Target: an oxidoreductase

Target sequence: MASIIKNRAIVNDDWTLVRPAEDGSLPAVNELPAGKVLVPLALWQAARDALVASRGADELGVWLAPDSEPADIAGDLDKLALIAVDFPVFRDGRGYSIGRLLRERYGYKGELRAIGDVLRDQVRLMFRCGFDAFAVREDKDIADAIKAFDDFTVQYQGAFDEPSPLFRRRAPLSASSACAKVSA

Starting minibinder: GVEIEEIEIEIKPYEKDPDLLNLDIDVYYRKKGKKEKERGPFFDYDFDYFKDDAFEYILLVIRYLENQ

Modelled complex:
């Protein structure tokens, strides 16, 4: 019986996380458990119509690995009650981008869940990127992790709000790259 | 713990979507006197939302390494 943080509260999780087998093979749709299933993107892509036929939209979710492109699920957002993004290791920051793009570029309104290596210290940034549910790593105290929201009362307003992207209008960086070093 | 010595940041257009920026972070640090490097992954992001998130992300990496 797993618990997660959802909408700043600790709740029981009734979703079944479906993973590929160790050899990468995917279960057939008729092998999935009844009820709410959170399937890998590859299974959704292979069997979307069968999944949609097999259960209600409130029982379908997809999880994205960090090398996923949010555009690949953008056409199906109205079919999914849950999109989860995997954070396989702490330093992998691609999941923040995926979540932000789902909310801001593609307008996803459902539950956006962080899964995998989710720690208290990440919750603030995940929430800023649009995540509203957090499957905190099981070896961590979820009652401690939810205290990350107590720190949000300090207000993060206006830190990002540039009316127009400066790099797109005025001073594109060199064709190769921009590189900066910061010493501790 | 560890001693953070240098953080190297590279920003370039994201290859798969030219409206996005890719961010690579390399953190150079010492652990028990030995120089180490931790490479952060790519961070594909629209610049309007990226700049404050990049700073917050860098702080998370620093804090994580200091607690090793």
């Amino acid at each position: 019986m797993a618990s997660i943080i959802k909408n700043r509260a600790i709740v029981n999780d009734d979703w079944t996380l479906v993973r590929p087998a160790e050899d990468g093979s995917l279960p057939a749709v008729n092998e999935l458990p009844a009820g709410k299933v959170l399937v890998p993107l590859a299974l959704w892509q292979a069997a979307r119509d069968a999944l949609v036929a097999s259960r209600g939209a409130d029982e379908l979710g997809v999880w994205l690995a960090p090398d996923s492109e949010p555009a690949d699920i953008a056409g199906d957002l109205d079919k999914l009650a849950l999109i989860a993004v995997d954070f396989p290791v702490f330093r992998d920051g691609r999941g923040y981008s995926i979540g932000r793009l789902l909310r801001e570029r593609y307008g996803y309104k459902g539950e956006l869940r962080a899964i995998g290596d989710v720690l208290r210290d990440q919750v603030r940034l995940m929430f800023r990127c649009g995540f509203d549910a957090f499957a905190v790593r099981e070896d961590k105290d979820i009652a401690d992790a939810i205290k990350a929201f107590d720190d949000f009362t300090v207000q993060y307003q206006g830190a990002f709000d540039e009316p127009s992207p400066l790099f797109r209008r005025r001073a594109p960086l060199s064709a190769s790259s921009a590189c900066a070093k910061v010493s501790a | 713990g560890v001693e953070i010595e240098e953080i190297e940041i590279e920003i370039k257009p994201y290859e798969k979507d030219p409206d996005l920026l890719n961010l690579d972070i390399d953190v150079y640090y010492r652990k028990k006197g030995k120089k180490e490097k931790e490479r952060g992954p790519f961070f594909d992001y629209d610049f309007d939302y990226f700049k404050d998130d990049a700073f917050e992300y860098i702080l998370l990496v620093i804090r994580y390494l200091e607690n090793q």

Every structure and outcome here is a computed prediction; none comes from measurement.

## Mutant 1

What happens with p.Glu5Ala in the binder's first strand and p.Leu60Val in its helix?

Result: The pair is predicted to weaken binding, so the starting design remains the template, the best so far. Binder Leu60 rests against target Phe90, Asp121 and Gln122, and the shorter valine misses Gln122. Position 5 has no stable contact either way, so reduced packing at 60 is the likelier cause.

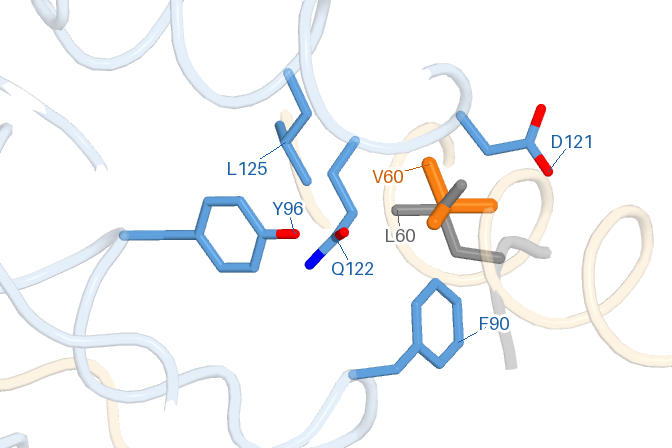
The p.Leu60Val edit near target Phe90, Asp121 and Gln122, with the old side chain gray, the new one orange and target residues blue. The close-ups each come from a single predicted structure, whose polar contacts are dashed; the discussion ignores those that don't recur across predictions.

## Mutant 2

How do p.Pro41Asp and p.Asp44Met, both in the third strand, fare?

Result: This is a far better predicted binder and becomes the template. Binder Pro41 lay against target Arg91 and Asp92; aspartate forms a salt bridge with Arg91. Binder Met44 covers target Gly93, replacing a backbone hydrogen bond to Ser97. The binder shifts, and its Phe43 gains backbone pairing with Arg91. Charge matching and better strand alignment may both contribute.

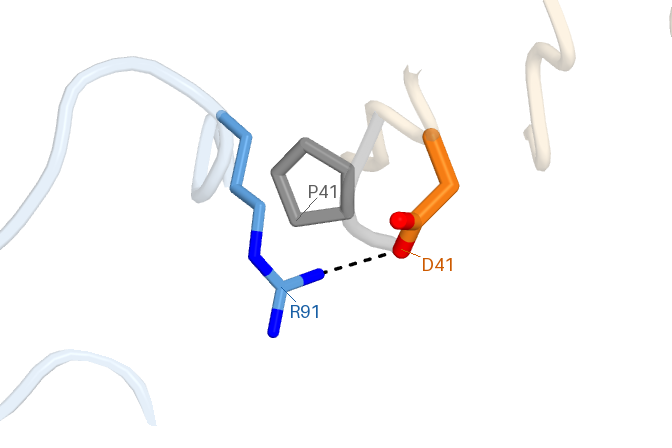
The p.Pro41Asp edit beside target Arg91, with the old binder overlaid on the new pose.

## Mutant 3

What follows from p.Asp41Glu, p.Phe43Tyr and the loop edit p.Lys51Ile?

Result: The set is predicted to be strongly deleterious and is dropped. Binder Glu41 bridges to target Arg94 instead of Arg91 and takes over the backbone pairing from position 43, while Tyr43 moves toward target Ser97. Binder Ile51 loses lysine's contacts with target Arg100 and Arg128. The strand appears to slip out of register.

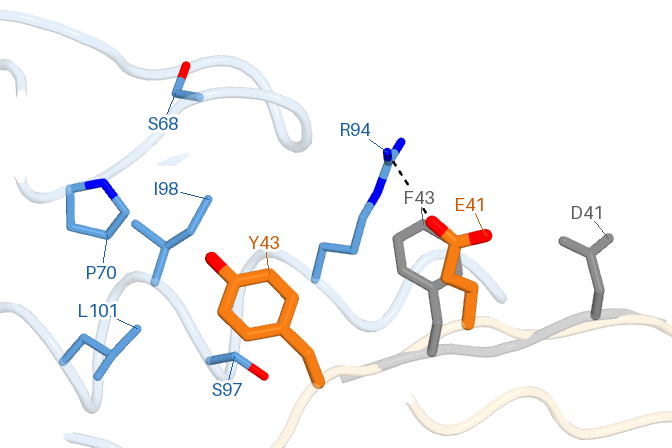
The p.Phe43Tyr and p.Asp41Glu edits near target Arg94 and Ser97, with the old binder overlaid.

## Mutant 4

How does p.Phe42Met combine with the helix edits p.Glu56Leu and p.Leu60Ile?

Result: Predicted binding weakens sharply, and the template stays. Binder Phe42 lay against target Phe90 and Arg91, whereas methionine sits on Gly93. Binder Leu56 touches target Leu125 and Arg128 but cannot keep glutamate's salt bridge to Arg124, and Ile60 loses target Phe90 and Asp121. The binder shifts, breaking its Asp41 salt bridge.

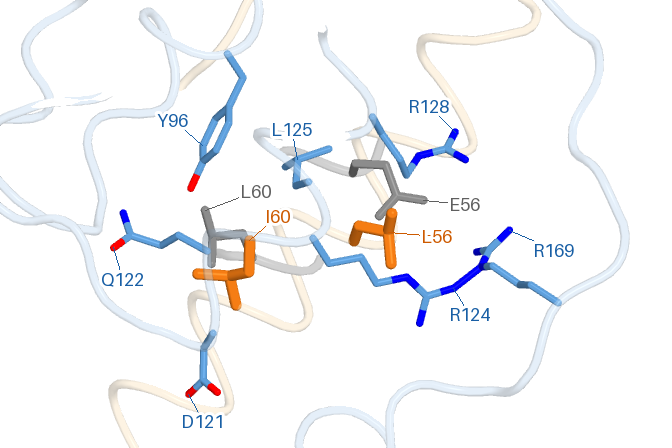
The p.Leu60Ile and p.Glu56Leu edits near target Gln122, Arg124, Leu125 and Arg128.

## Mutant 5

What about p.Phe42Thr with p.Asp53Gln in the helix?

Result: These edits are predicted to be very harmful and are not kept. Binder Thr42 leaves target Phe90 and Arg91 to hydrogen-bond with Gly93 and Ser97. Neutral Gln53 exchanges a salt bridge to target Arg100 for hydrogen bonds. These apparently cannot offset the lost ring packing and charge pairing as the binder shifts.

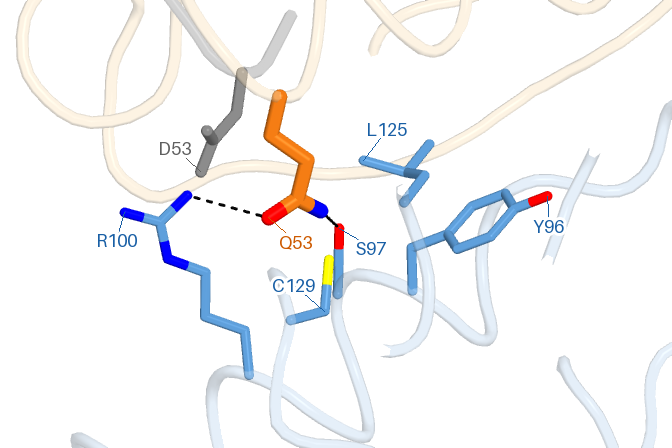
The p.Asp53Gln edit near target Ser97, Arg100 and Cys129, with the old binder overlaid.

## Mutant 6

What do p.Leu60Tyr and p.Val61Ile do in the helix?

Result: The mutant is a much poorer predicted binder and is set aside. Binder Tyr60 loses leucine's contact with target Leu125. Ile61 presses on target Phe90 and Arg91, where valine only grazed Phe90, and binder Phe42 loses both those residues. The added bulk may crowd Phe42 out.

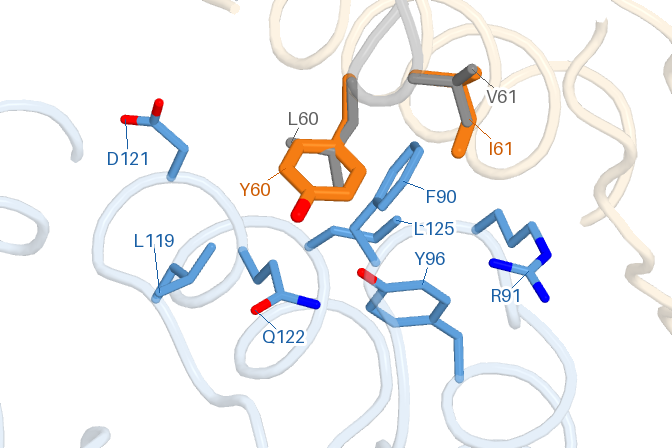
The p.Leu60Tyr and p.Val61Ile edits near target Phe90, Arg91 and Leu125.

## Mutant 7

How does p.Phe42Met fare alongside the loop edit p.Phe47Ile?

Result: A large predicted weakening of binding leaves the template unchanged. Binder Met42 loses target Phe90 and only brushes Arg91. Ile47 gives up the ring's contacts with target Arg100 and Leu101. Both side chains stay hydrophobic, which suggests that hydrophobicity alone cannot replace this packing.

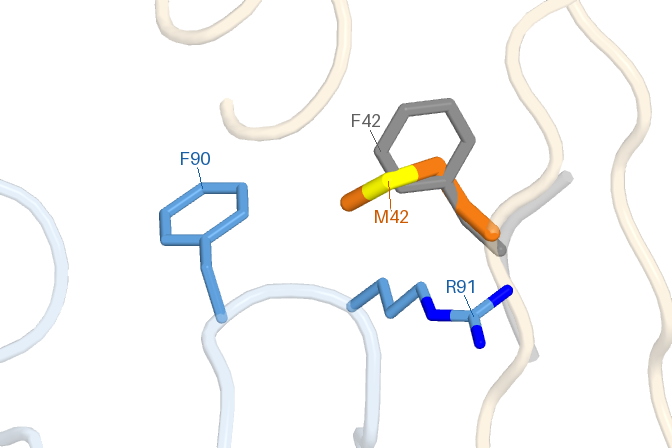
The p.Phe42Met edit near target Phe90 and Arg91, with the old binder overlaid.

## Mutant 8

What is the effect of p.Asp41Val with the loop edit p.Asp52Phe?

Result: The pair is predicted to be deleterious and is discarded. Binder Val41 cannot form a salt bridge with target Arg91. Phe52 settles against target Arg100 and Cys129 but surrenders aspartate's bridge to Arg168. The new packing seems a poor trade for charge pairing on this arginine-rich surface.

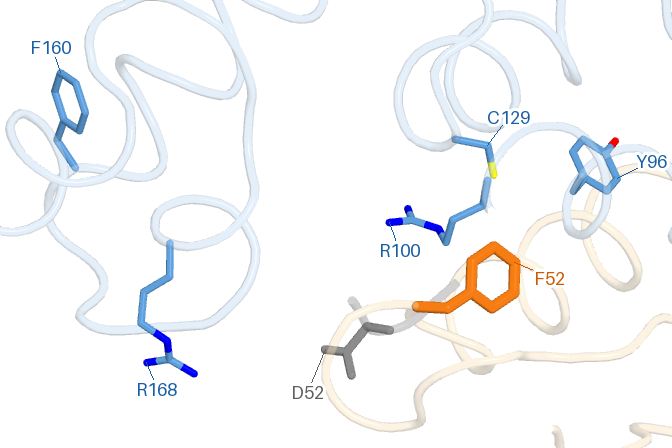
The p.Asp52Phe edit near target Arg100, Cys129 and Arg168.

## Mutant 9

What comes of p.Lys12Tyr, p.Phe43Ile and p.Lys51Glu?

Result: This is a poorer predicted binder, so the template stands. Binder Ile43 keeps the backbone hydrogen bonds to target Arg91 and Gly93 but loses the ring's packing against Arg91, Asp92 and Arg94. Glu51 might seem suited to target Arg100, yet it makes no lasting contact. Binder position 12 has none before or after.

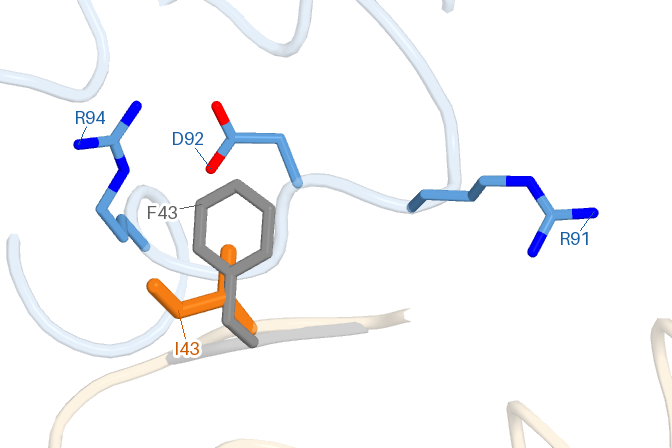
The p.Phe43Ile edit near target Arg91, Asp92 and Arg94.

## Mutant 10

How do the loop edits p.Lys16Glu and p.Asp19Gly work with p.Phe43Asn?

Result: They are predicted to be harmful and are left behind. Binder Glu16 loses lysine's salt bridge to target Glu69, and Gly19 loses a faint contact with Arg105. Binder Asn43, like isoleucine, keeps backbone pairing without the packing, suggesting that a ring adds something here.

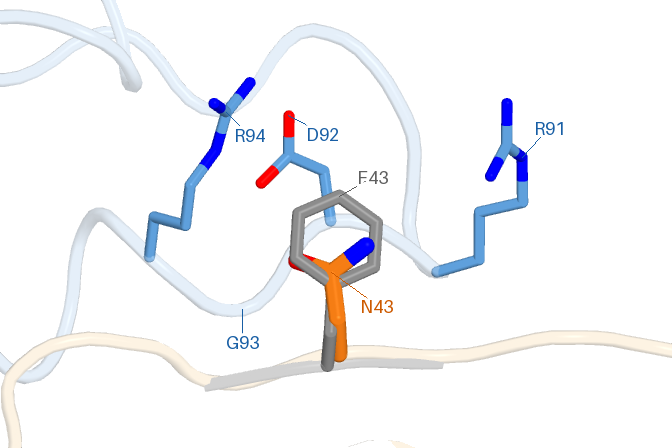
The p.Phe43Asn edit near target Arg91, Gly93 and Arg94, with the old binder overlaid.

## Mutant 11

What happens with p.Lys16Tyr, p.Phe42Leu and p.Tyr45Leu?

Result: The set is predicted to be severely deleterious and is rejected. Its position on the target is too uncertain for new contacts to be read. In the template, Lys16 pairs with target Glu69, Phe42 lies against Phe90 and Arg91, and Tyr45 covers Arg94, Ser97 and Leu101. Changing these together may remove too much support.

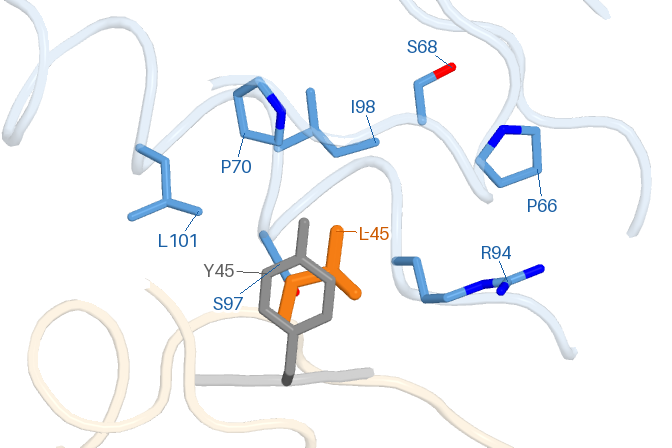
The p.Tyr45Leu edit near target Arg94, Ser97 and Leu101, with the mutant overlaid on the template's pose.

## Mutant 12

What do the neighboring edits p.Phe42Gln and p.Phe43Tyr produce?

Result: They are predicted to weaken binding greatly, and the template is retained. The binder docks differently: its Gln42 moves from target Phe90 and Arg91 to Gly93, and its Tyr43 leaves the Arg91 and Gly93 backbone pairing for Ser97. Phe42 may be what holds the strand in place.

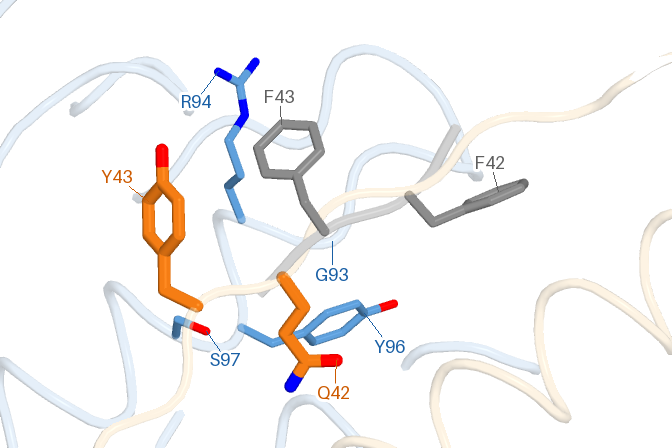
The p.Phe43Tyr and p.Phe42Gln edits near target Gly93, Arg94 and Ser97, with the old binder overlaid.

## Mutant 13

How does p.Phe43Tyr fare with the loop edits p.Lys34Glu and p.Phe47Asn?

Result: The combination is predicted to be beneficial and becomes the template. Binder Tyr43 keeps phenylalanine's contacts and adds a hydrogen bond to target Asp92. Asn47 loses target Leu101 but stays against Arg100 and hydrogen-bonds to Ser97. Binder Asp19 and Tyr49 gain polar bonds to target Arg105, while position 34 still has no stable contact.

No single edit can take the credit. Mutants 3 and 12 also carry Tyr43 but alter position 41 or 42, so tyrosine may fit only when those neighbors hold the strand.

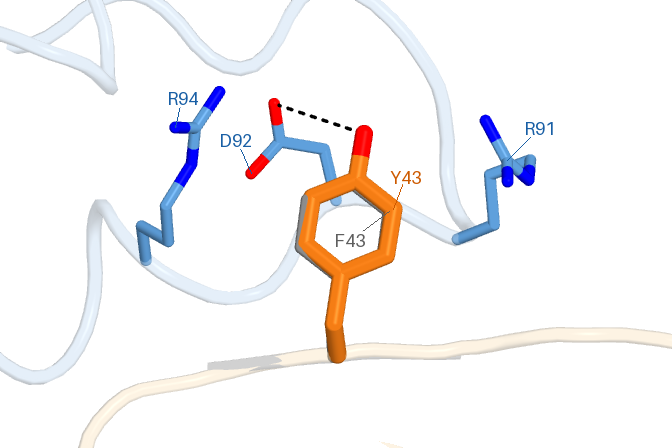
The p.Phe43Tyr edit near target Arg91, Asp92 and Arg94, with the old binder overlaid.

## Mutant 14

What follows from p.Asp46Ala in the third strand and p.Glu56Met in the helix?

Result: The pair is predicted to be harmful and is not adopted. Binder Glu56 rested against target Arg128; methionine only skims it and Leu125. The binder shifts, and its Tyr49 loses target Glu104 and Arg105. Position 46 has no stable contact, so any part it plays is unexplained.

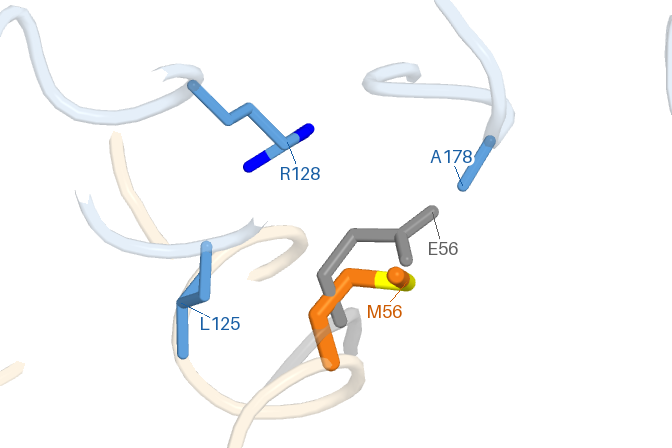
The p.Glu56Met edit near target Leu125 and Arg128.

## Mutant 15

What do the loop edits p.Phe50Val and p.Lys51Arg do?

Result: The mutant is a poorer predicted binder, and the template holds. Binder Val50 gains contact with target Arg100. Arg51 keeps its positive charge but turns to target Pro165 and Leu166, giving up Arg100 and a backbone hydrogen bond to Arg128. Lysine's fit may matter more than its charge.

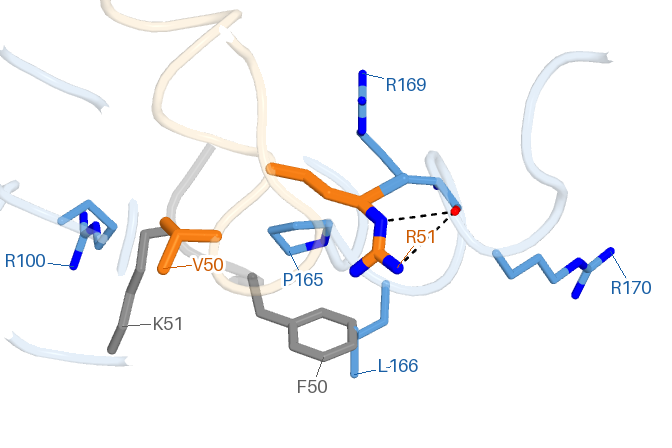
The p.Lys51Arg and p.Phe50Val edits near target Arg100, Pro165 and Leu166, with the old binder overlaid.

## What the predictions favor

Mutant 13 is the best design and a far better predicted binder than the start. It carries p.Lys34Glu, p.Pro41Asp, p.Phe43Tyr, p.Asp44Met and p.Phe47Asn.

Final sequence: GVEIEEIEIEIKPYEKDPDLLNLDIDVYYRKKGEKEKERGDFYMYDNDYFKDDAFEYILLVIRYLENQ

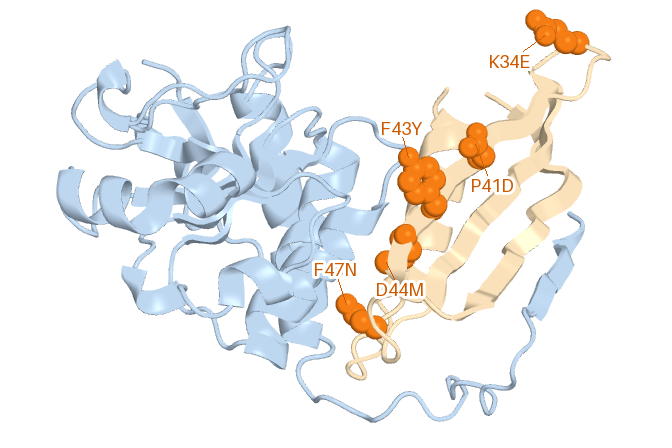
The final complex, with the target pale blue, the binder pale orange and side chains changed from the start as orange spheres.

The predictions favor a binder strand paired with the backbone of target Arg91 and Gly93. Along it, they favor a short acid at 41 for target Arg91, phenylalanine at 42 against Phe90, an aromatic ring at 43 over Arg91 to Arg94, methionine at 44 over Gly93, and tyrosine at 45 against Arg94 and Ser97.

Beyond the strand, they favor asparagine at 47 for target Ser97, lysine at 51 by Arg100 and Arg128, acids at 53 and 56 facing those arginines, and leucine at 60 between Phe90 and Leu125. Binder Tyr57 and Tyr64 also line the interface but are never varied.

Since edits always come in groups, each preference is an inference. The predictions argue against replacing binder Phe42, removing the ring at 43, reshaping Leu60, trading arginine-facing acids for hydrophobic residues, and pushing the strand out of register.